Shaping a minibinder to a CesT family chaperone

A binder that settles on an exposed beta sheet has to cover nonpolar side chains without stranding the charged and polar groups among them, which give up water as the surfaces meet. That was the problem posed by this target, a CesT family type III secretion chaperone from Desulfovibrionaceae. All structures and outcomes here were computed rather than measured, with effects on binding predicted from the scores of modelled interfaces.

Target sequence: MNPAFSSLLAALARELDLPGIETRDDDPSCLLGIDDFEVSLRCLSTDQVMIFTVVAPLPARKRDELYAALLDANTFFHQTQGFTLAAREDTGVTLQGTLPLAALTDANVGTWVGNFVNVAAHWQERCLACDAAADASEAPAVDPALMGGMLRI

Starting minibinder, 63 residues: GRPYVVDDRPSPELAAFYRANAANMAEMKRLVLRYAFDFDEAGADAFVRNFFRSVFRLLKAAA

The predicted pose of the binder on its target:
């Protein structure tokens, strides 16, 4: 395991007010609960750090519209902040990303993870909205969460 | 809530969810081993369990 990853996790633990984040040399990964999400971090042999979470189950309604929105959001990452959305029928909507370990520092790792969680939360809200009774029972209205929900931390 | 390190000790409900999803989890493990970087068998098993635990937890929260 690259010792820079251990140092990065120590910095992240301080940011999250955790006593520490344990890993093994043969399994350089962890799973952290942050808000609604279980966030996986893993250091790859290519010295990249992978980040991953399950965003939401697939909704019962408006799946075709959701899939189009997910694909559009990945275009130039304009609604994903550099992360990638994906969807599978068995696991739902997921968010993932990688950065080189060398690009992550004590100063920026908290922001990177916070941005990831914020994007996950935005898209979780979008997924839940597909099944919302208000969409089925009322005239369409501007969704205030769409205007303001991009900056949750 | 507060951030925390996840402790994956399955409840009976989670264990039942794993059994109900065994085929999907096996296929996900195959994708992880083939296409994702640097997983060995044990790492892929752990990742897939965590993946499906997160699905289970979110489905429960929506209920």
């Amino acid at each position: 395991m690259n010792p820079a990853f251990s140092s990065l996790l120590a910095a992240l633990a301080r940011e999250l007010d955790l006593p520490g984040i344990e890993t093994r040399d043969d399994d350089p990964s962890c799973l952290l609960g942050i808000d609604d999400f279980e966030v996986s971090l893993r250091c790859l042999s290519t010295d990249q750090v992978m980040i991953f979470t399950v965003v939401a189950p697939l909704p019962a309604r408006k799946r075709d519209e959701l899939y189009a929105a997910l694909l559009d959001a990945n275009t130039f990452f304009h609604q994903t902040q550099g992360f990638t959305l994906a969807a599978r029928e068995d696991t739902g909507v997921t968010l993932q990303g990688t950065l080189p370990l060398a690009a992550l520092t004590d100063a920026n790792v908290g922001t990177w993870v916070g941005n990831f969680v914020n994007v996950a939360a935005h898209w979780q809200e979008r997924c839940l909205a597909c099944d919302a009774a208000a969409d089925a029972s009322e005239a369409p209205a501007v969704d205030p969460a769409l205007m303001g929900g991009m900056l949750r931390i | 809530g507060r951030p925390y390190v996840v402790d994956d000790r399955p409840s009976p409900e989670l264990a039942a969810f794993y059994r109900a999803n065994a085929a999907n989890m096996a296929e996900m493990k195959r994708l992880v081993l083939r296409y994702a970087f640097d997983f060995d068998e044990a790492g892929a098993d752990a990742f897939v369990r965590n993946f499906f635990r997160s699905v289970f937890r979110l489905l429960k929260a929506a209920a």

Each variant was made from the working design, the best sequence up to that point, and compared with it. Substitutions always refer to the binder.

F51V, in the binder's second helix, was predicted to strengthen binding greatly. Phe51 had rested against target Phe52, Val54, Thr91 and Thr94, whereas the smaller valine kept only Phe52 and Thr91. Elsewhere, binder Phe52 reached target Asp90 and binder Leu58 reached target Pro57, although binder Val5 drew away from target Leu32. The ring had probably been too bulky to let the helix settle against the sheet. F51V entered the working design.

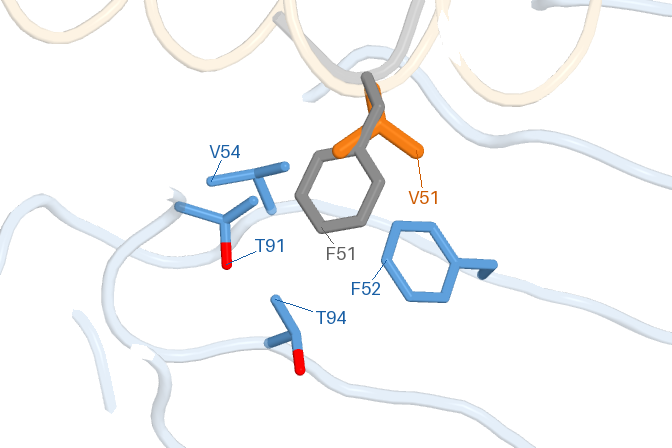
F51V beside target Phe52, Val54, Thr91 and Thr94, with the old side chain in gray, the new one in orange and target residues in blue. In every panel, a dashed line is a polar contact in that particular model; the description keeps to bonds found in a majority of the models.

V5A, in the N-terminal loop, left predicted binding about the same. Valine had only grazed the target around Leu18, Ile21 and Leu32, and alanine grazed Leu18 alone, so little packing was at stake. Binder Val6 lost its backbone hydrogen bond to target Leu31, while binder Gly1 and Tyr4 gained hydrogen bonds to target Asp35, perhaps in compensation. Val5 was retained.

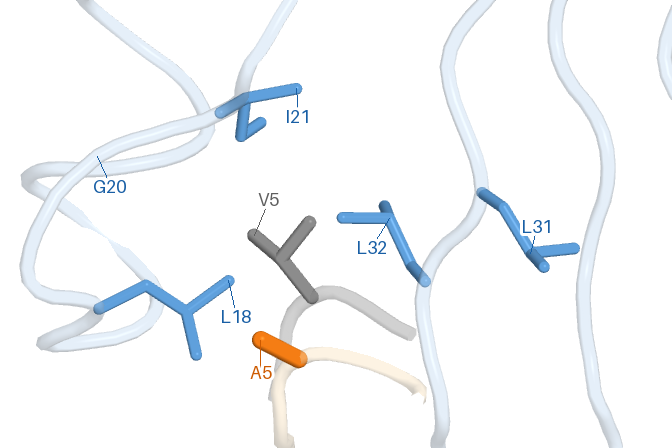
V5A with target Leu18, Gly20, Ile21, Leu31 and Leu32.

M28F, in the first helix, was superior by the score. Methionine had lain against target Arg88; phenylalanine kept that contact and extended to target Thr91, while binder Phe47 gained contact with target Ser40. A flat ring can lie along an arginine side chain and has less flexibility to lose than methionine, which may explain the gain. M28F was carried forward.

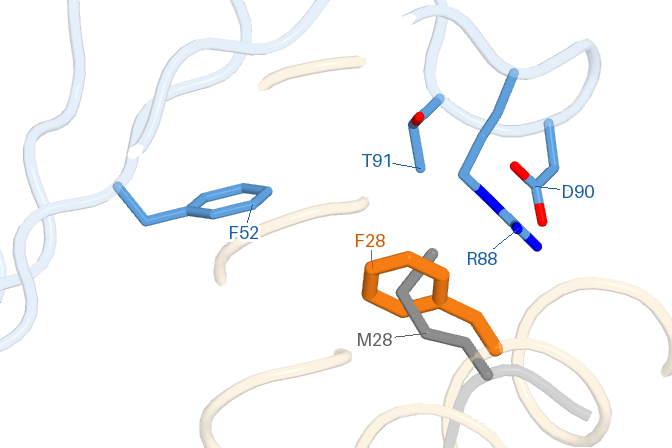
M28F near target Phe52, Arg88, Asp90 and Thr91.

A46R, in the second helix, scored level with the working design. Alanine had made no lasting contact with the target. Arginine formed a salt bridge with target Asp27 but also lay against target Arg24, placing like charges close together. Attraction and repulsion may have cancelled, and the variant was set aside.

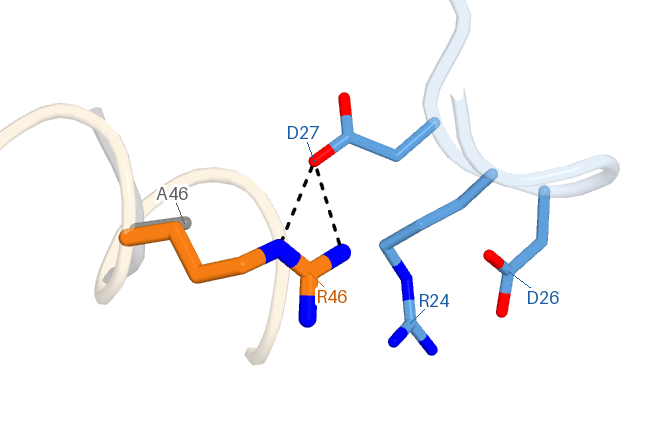
A46R with target Arg24, Asp26 and Asp27.

N24K, in the first helix, made no appreciable difference to predicted binding. Asparagine and lysine both touched target Asp90, and the new positive charge formed no salt bridge with it. Opposite charges on a wet surface often gain little from mere proximity. The binder kept Asn24.

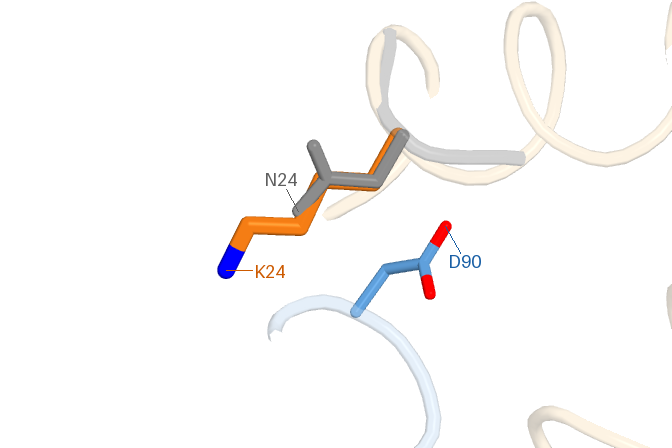
N24K beside target Asp90.

Y4H, in the N-terminal loop, was equivalent by the score. Either residue lay against target Gly33 and made a backbone-to-backbone hydrogen bond with it. Since that bond used the main chain, the identity of the ring apparently mattered little. Tyr4 stayed.

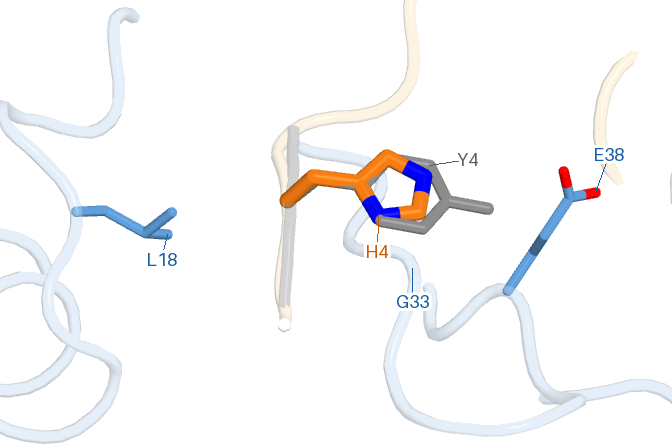
Y4H with target Leu18, Gly33 and Glu38.

P3V+Y4R, in the same loop, was predicted to leave binding essentially unchanged. Valine kept proline's contact with target Leu16 and added Leu18, while arginine preserved the interactions with target Gly33 and added a salt bridge to Glu38. Further hydrogen bonds appeared, including from binder Arg2 to target Asp35. However, binder Val6 lost its backbone bond to target Leu31, and binder Arg53 no longer packed against target Glu38. The loop seemed to have traded one set of contacts for another, and neither substitution was kept.

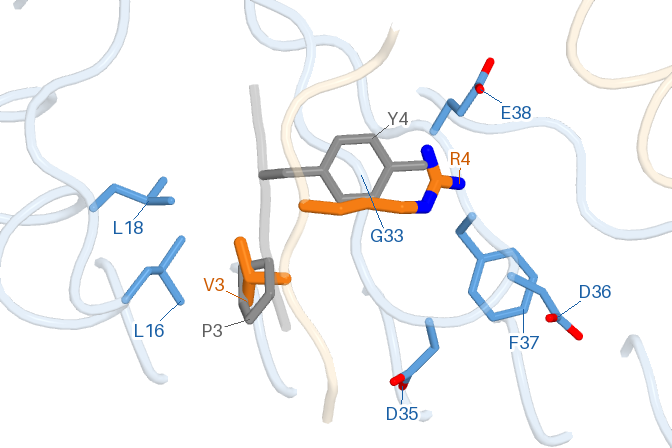
P3V+Y4R among target Leu16, Leu18, Gly33, Asp35 and Glu38.

N50G, in the second helix, was neither superior nor inferior by the score. Asparagine had leaned on target Leu31, which glycine scarcely reached. Binder Val6 also lost contact with target Leu32, and target Glu38 exchanged its hydrogen bond with binder Ser54 for one with binder Tyr4. The contacts did not clearly explain why these losses cost so little. Asn50 remained.

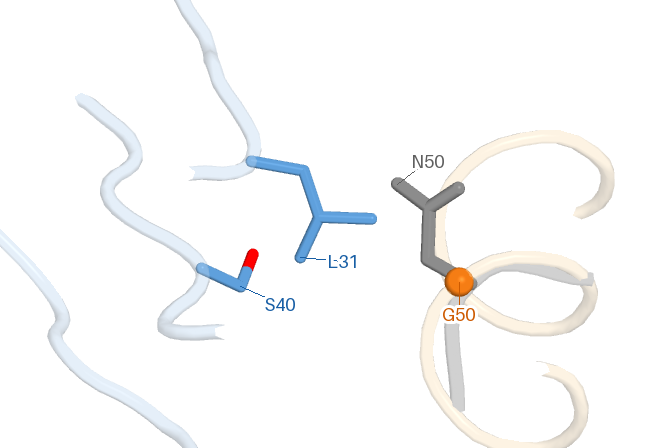
N50G near target Leu31 and Ser40.

Y35H+L59F, which altered both helices, gave about the same predicted binding. Tyr35 had only brushed target Leu44, Met50 and Thr98, and histidine held no persistent contact. In the second helix, phenylalanine kept leucine's contact with target Pro57 and added Thr91. Other gains included a salt bridge from binder Arg57 to target Asp36, but binder Leu58 lost its hold on target Pro57. The separate effects of the substitutions could not be resolved, and the pair was dropped.

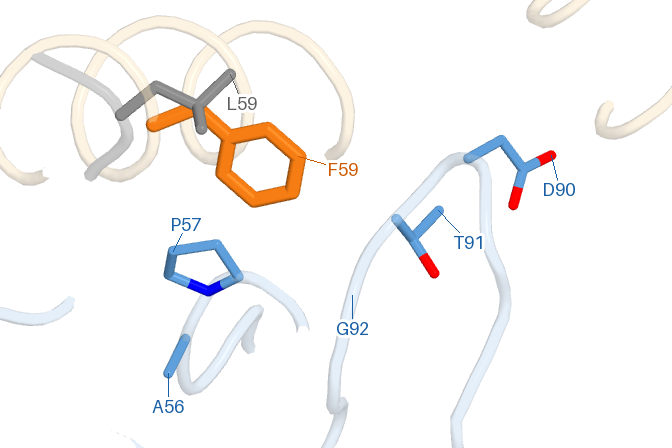
L59F with target Ala56, Pro57, Asp90, Thr91 and Gly92.

L58E, near the end of the second helix, scored on a par with the working design. Leucine had covered target Val54 and Pro57. Glutamate lay along target Val55, Ala56 and Pro57 and hydrogen bonded to Gln124, while binder Val51 lost contact with target Thr91. A polar partner within reach may have made up for the lost nonpolar packing. Leu58 was retained.

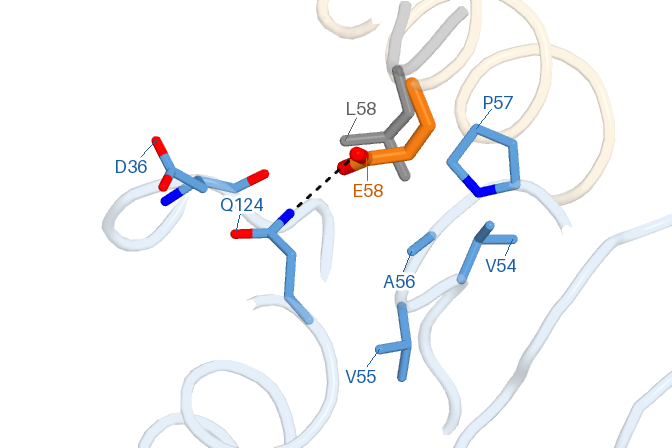
L58E beside target Val54, Val55, Ala56, Pro57 and Gln124.

S54Y, in the second helix, was predicted to weaken binding greatly. Serine had hydrogen bonded to target Glu38 and sat against target Val54. Tyrosine gave up that bond, spread over target Asp36, Phe37, Glu38 and Val54, and bonded to the backbone of Asp36. Binder Arg57 lost its own bond to that backbone, and binder Arg53 and Phe47 lost packing against target Glu38 and Met50, respectively. The large ring probably won its contacts by displacing its neighbours. The variant was discarded.

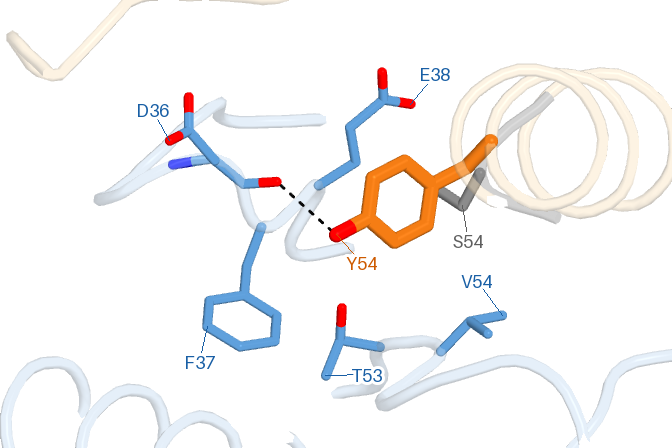
S54Y with target Asp36, Phe37, Glu38 and Val54.

V6I, in the N-terminal loop, had no clear effect on the score. Isoleucine preserved the backbone hydrogen bond with target Leu31 and the packing against Leu31, Leu32 and Glu38, and also touched Gly33. Both side chains are beta-branched and suit an extended backbone, so they likely did the same job. Val6 stayed.

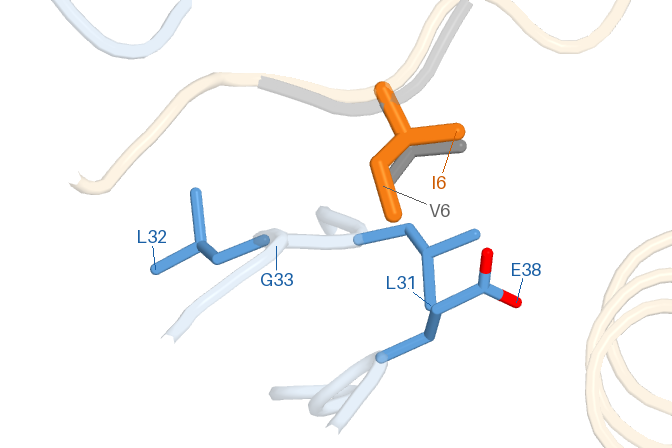
V6I alongside target Leu31, Leu32, Gly33 and Glu38.

F28Y, in the first helix, was predicted to bind about as well as the working design. Tyrosine met target Arg88 and Thr91 just as phenylalanine had, and its hydroxyl found no hydrogen bond on the target. Binder Phe47 lost contact with target Ser40 at no evident cost, suggesting that the aromatic ring itself was the useful feature at position 28. Phe28 was kept.

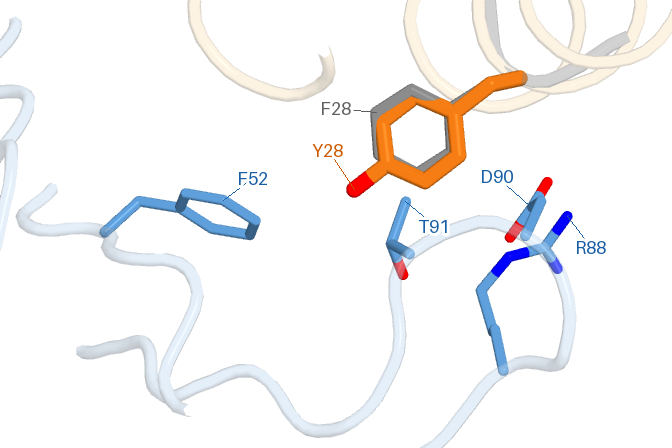
F28Y near target Phe52, Arg88, Asp90 and Thr91.

S54R, in the second helix, was far inferior by the score. Arginine lay against target Glu38 and Val54, but it lost serine's hydrogen bond to Glu38 and made no salt bridge in its place. Like tyrosine, it bonded to the backbone of target Asp36 while binder Arg57 lost that bond, and binder Arg53 again lost packing against Glu38. Since the serine hydrogen bond had also vanished in N50G without penalty, crowding was the likelier cause of both results at position 54. Ser54 remained.

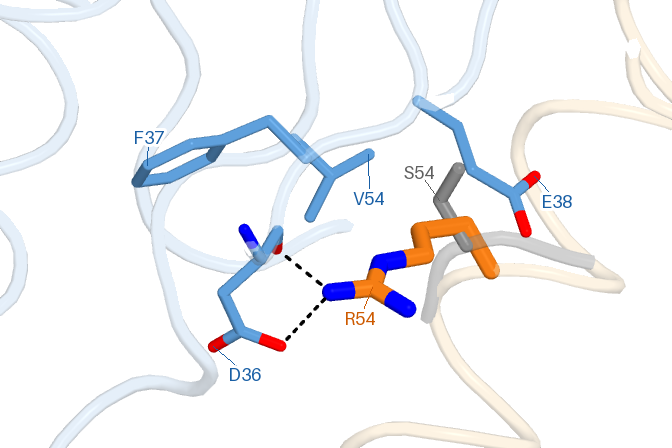
S54R with target Asp36, Phe37, Glu38 and Val54.

D38G, in the loop between the helices, was predicted to strengthen binding. Aspartate had touched target Ser45 and hydrogen bonded to both its side chain and its backbone. Glycine replaced this with a bond between the main chains. Nearby, binder Phe39 gained contact with target Leu44, and the backbone of binder Gly43 bonded to target Arg42. Glycine's small size and conformational freedom may have let the loop fit more closely. D38G joined the working design.

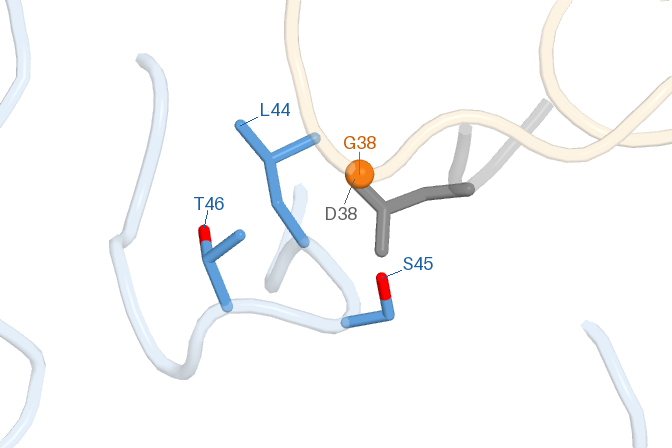
D38G beside target Leu44, Ser45 and Thr46.

D8E+A46R, in the N-terminal loop and second helix, was superior by the score. Asp8 had lacked a stable contact, whereas the longer glutamate reached target Leu31. Ala46 had only skimmed target Arg42; arginine formed a salt bridge with target Asp27 and hydrogen bonded to the side chain and backbone of Ser29, this time without a close approach to target Arg24. That looked a more favorable setting for the charge, but A46R alone had been neutral before D38G was added, and D8E was never tried alone, so neither could be given the credit. Both were kept.

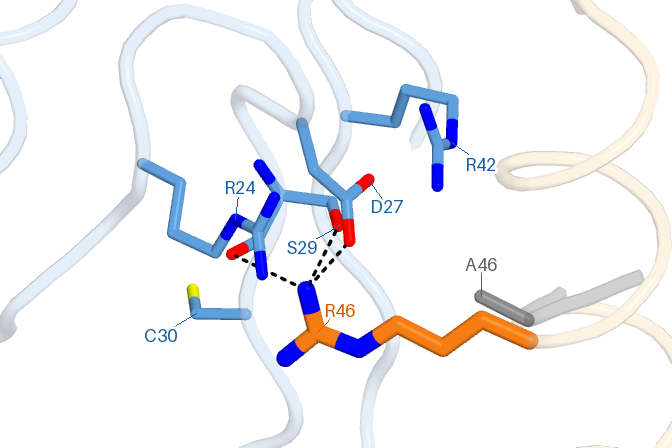
A46R with target Arg24, Asp27, Ser29, Cys30 and Arg42.

The best design overall therefore carried D8E+M28F+D38G+A46R+F51V. It was far superior to the starting design by the score, and its interface was modelled with confidence.

Final sequence: GRPYVVDERPSPELAAFYRANAANMAEFKRLVLRYAFGFDEAGADRFVRNVFRSVFRLLKAAA

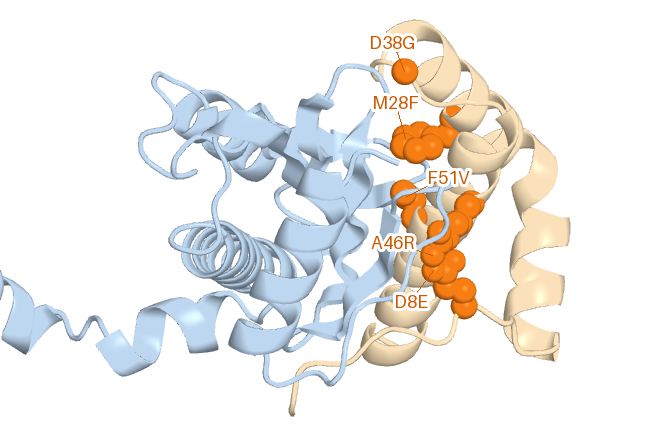
The whole final complex, with the target in pale blue, the binder in pale orange and the side chains that differ from the start as orange spheres.

In the models, the binder's second helix carried much of the interface. Its Phe47, Val51, Phe52, Val55, Leu58 and Leu59 covered the surface formed by target Met50, Phe52, Val54, Pro57 and Thr91, while its Arg46, Arg53 and Arg57 paired with the acidic groups of target Asp27, Glu38 and Asp36. The predictions favored a compact nonpolar side chain at binder position 51, the small serine at 54, and an aromatic ring at 28 against target Arg88 and Thr91. They also favored glycine at 38, next to where binder Phe39 met target Arg42, Leu44 and Met50, and Glu8 together with Arg46. Binder positions 4 and 6 held target Gly33 and Leu31 through the backbone and tolerated similar side chains.

The predictions argued against bulk at binder positions 51 and 54, and gave no reward for a salt bridge made beside a like charge or for extra contacts that came at the expense of existing ones. They favored side chains sized so that the neighbouring residues could also reach the target.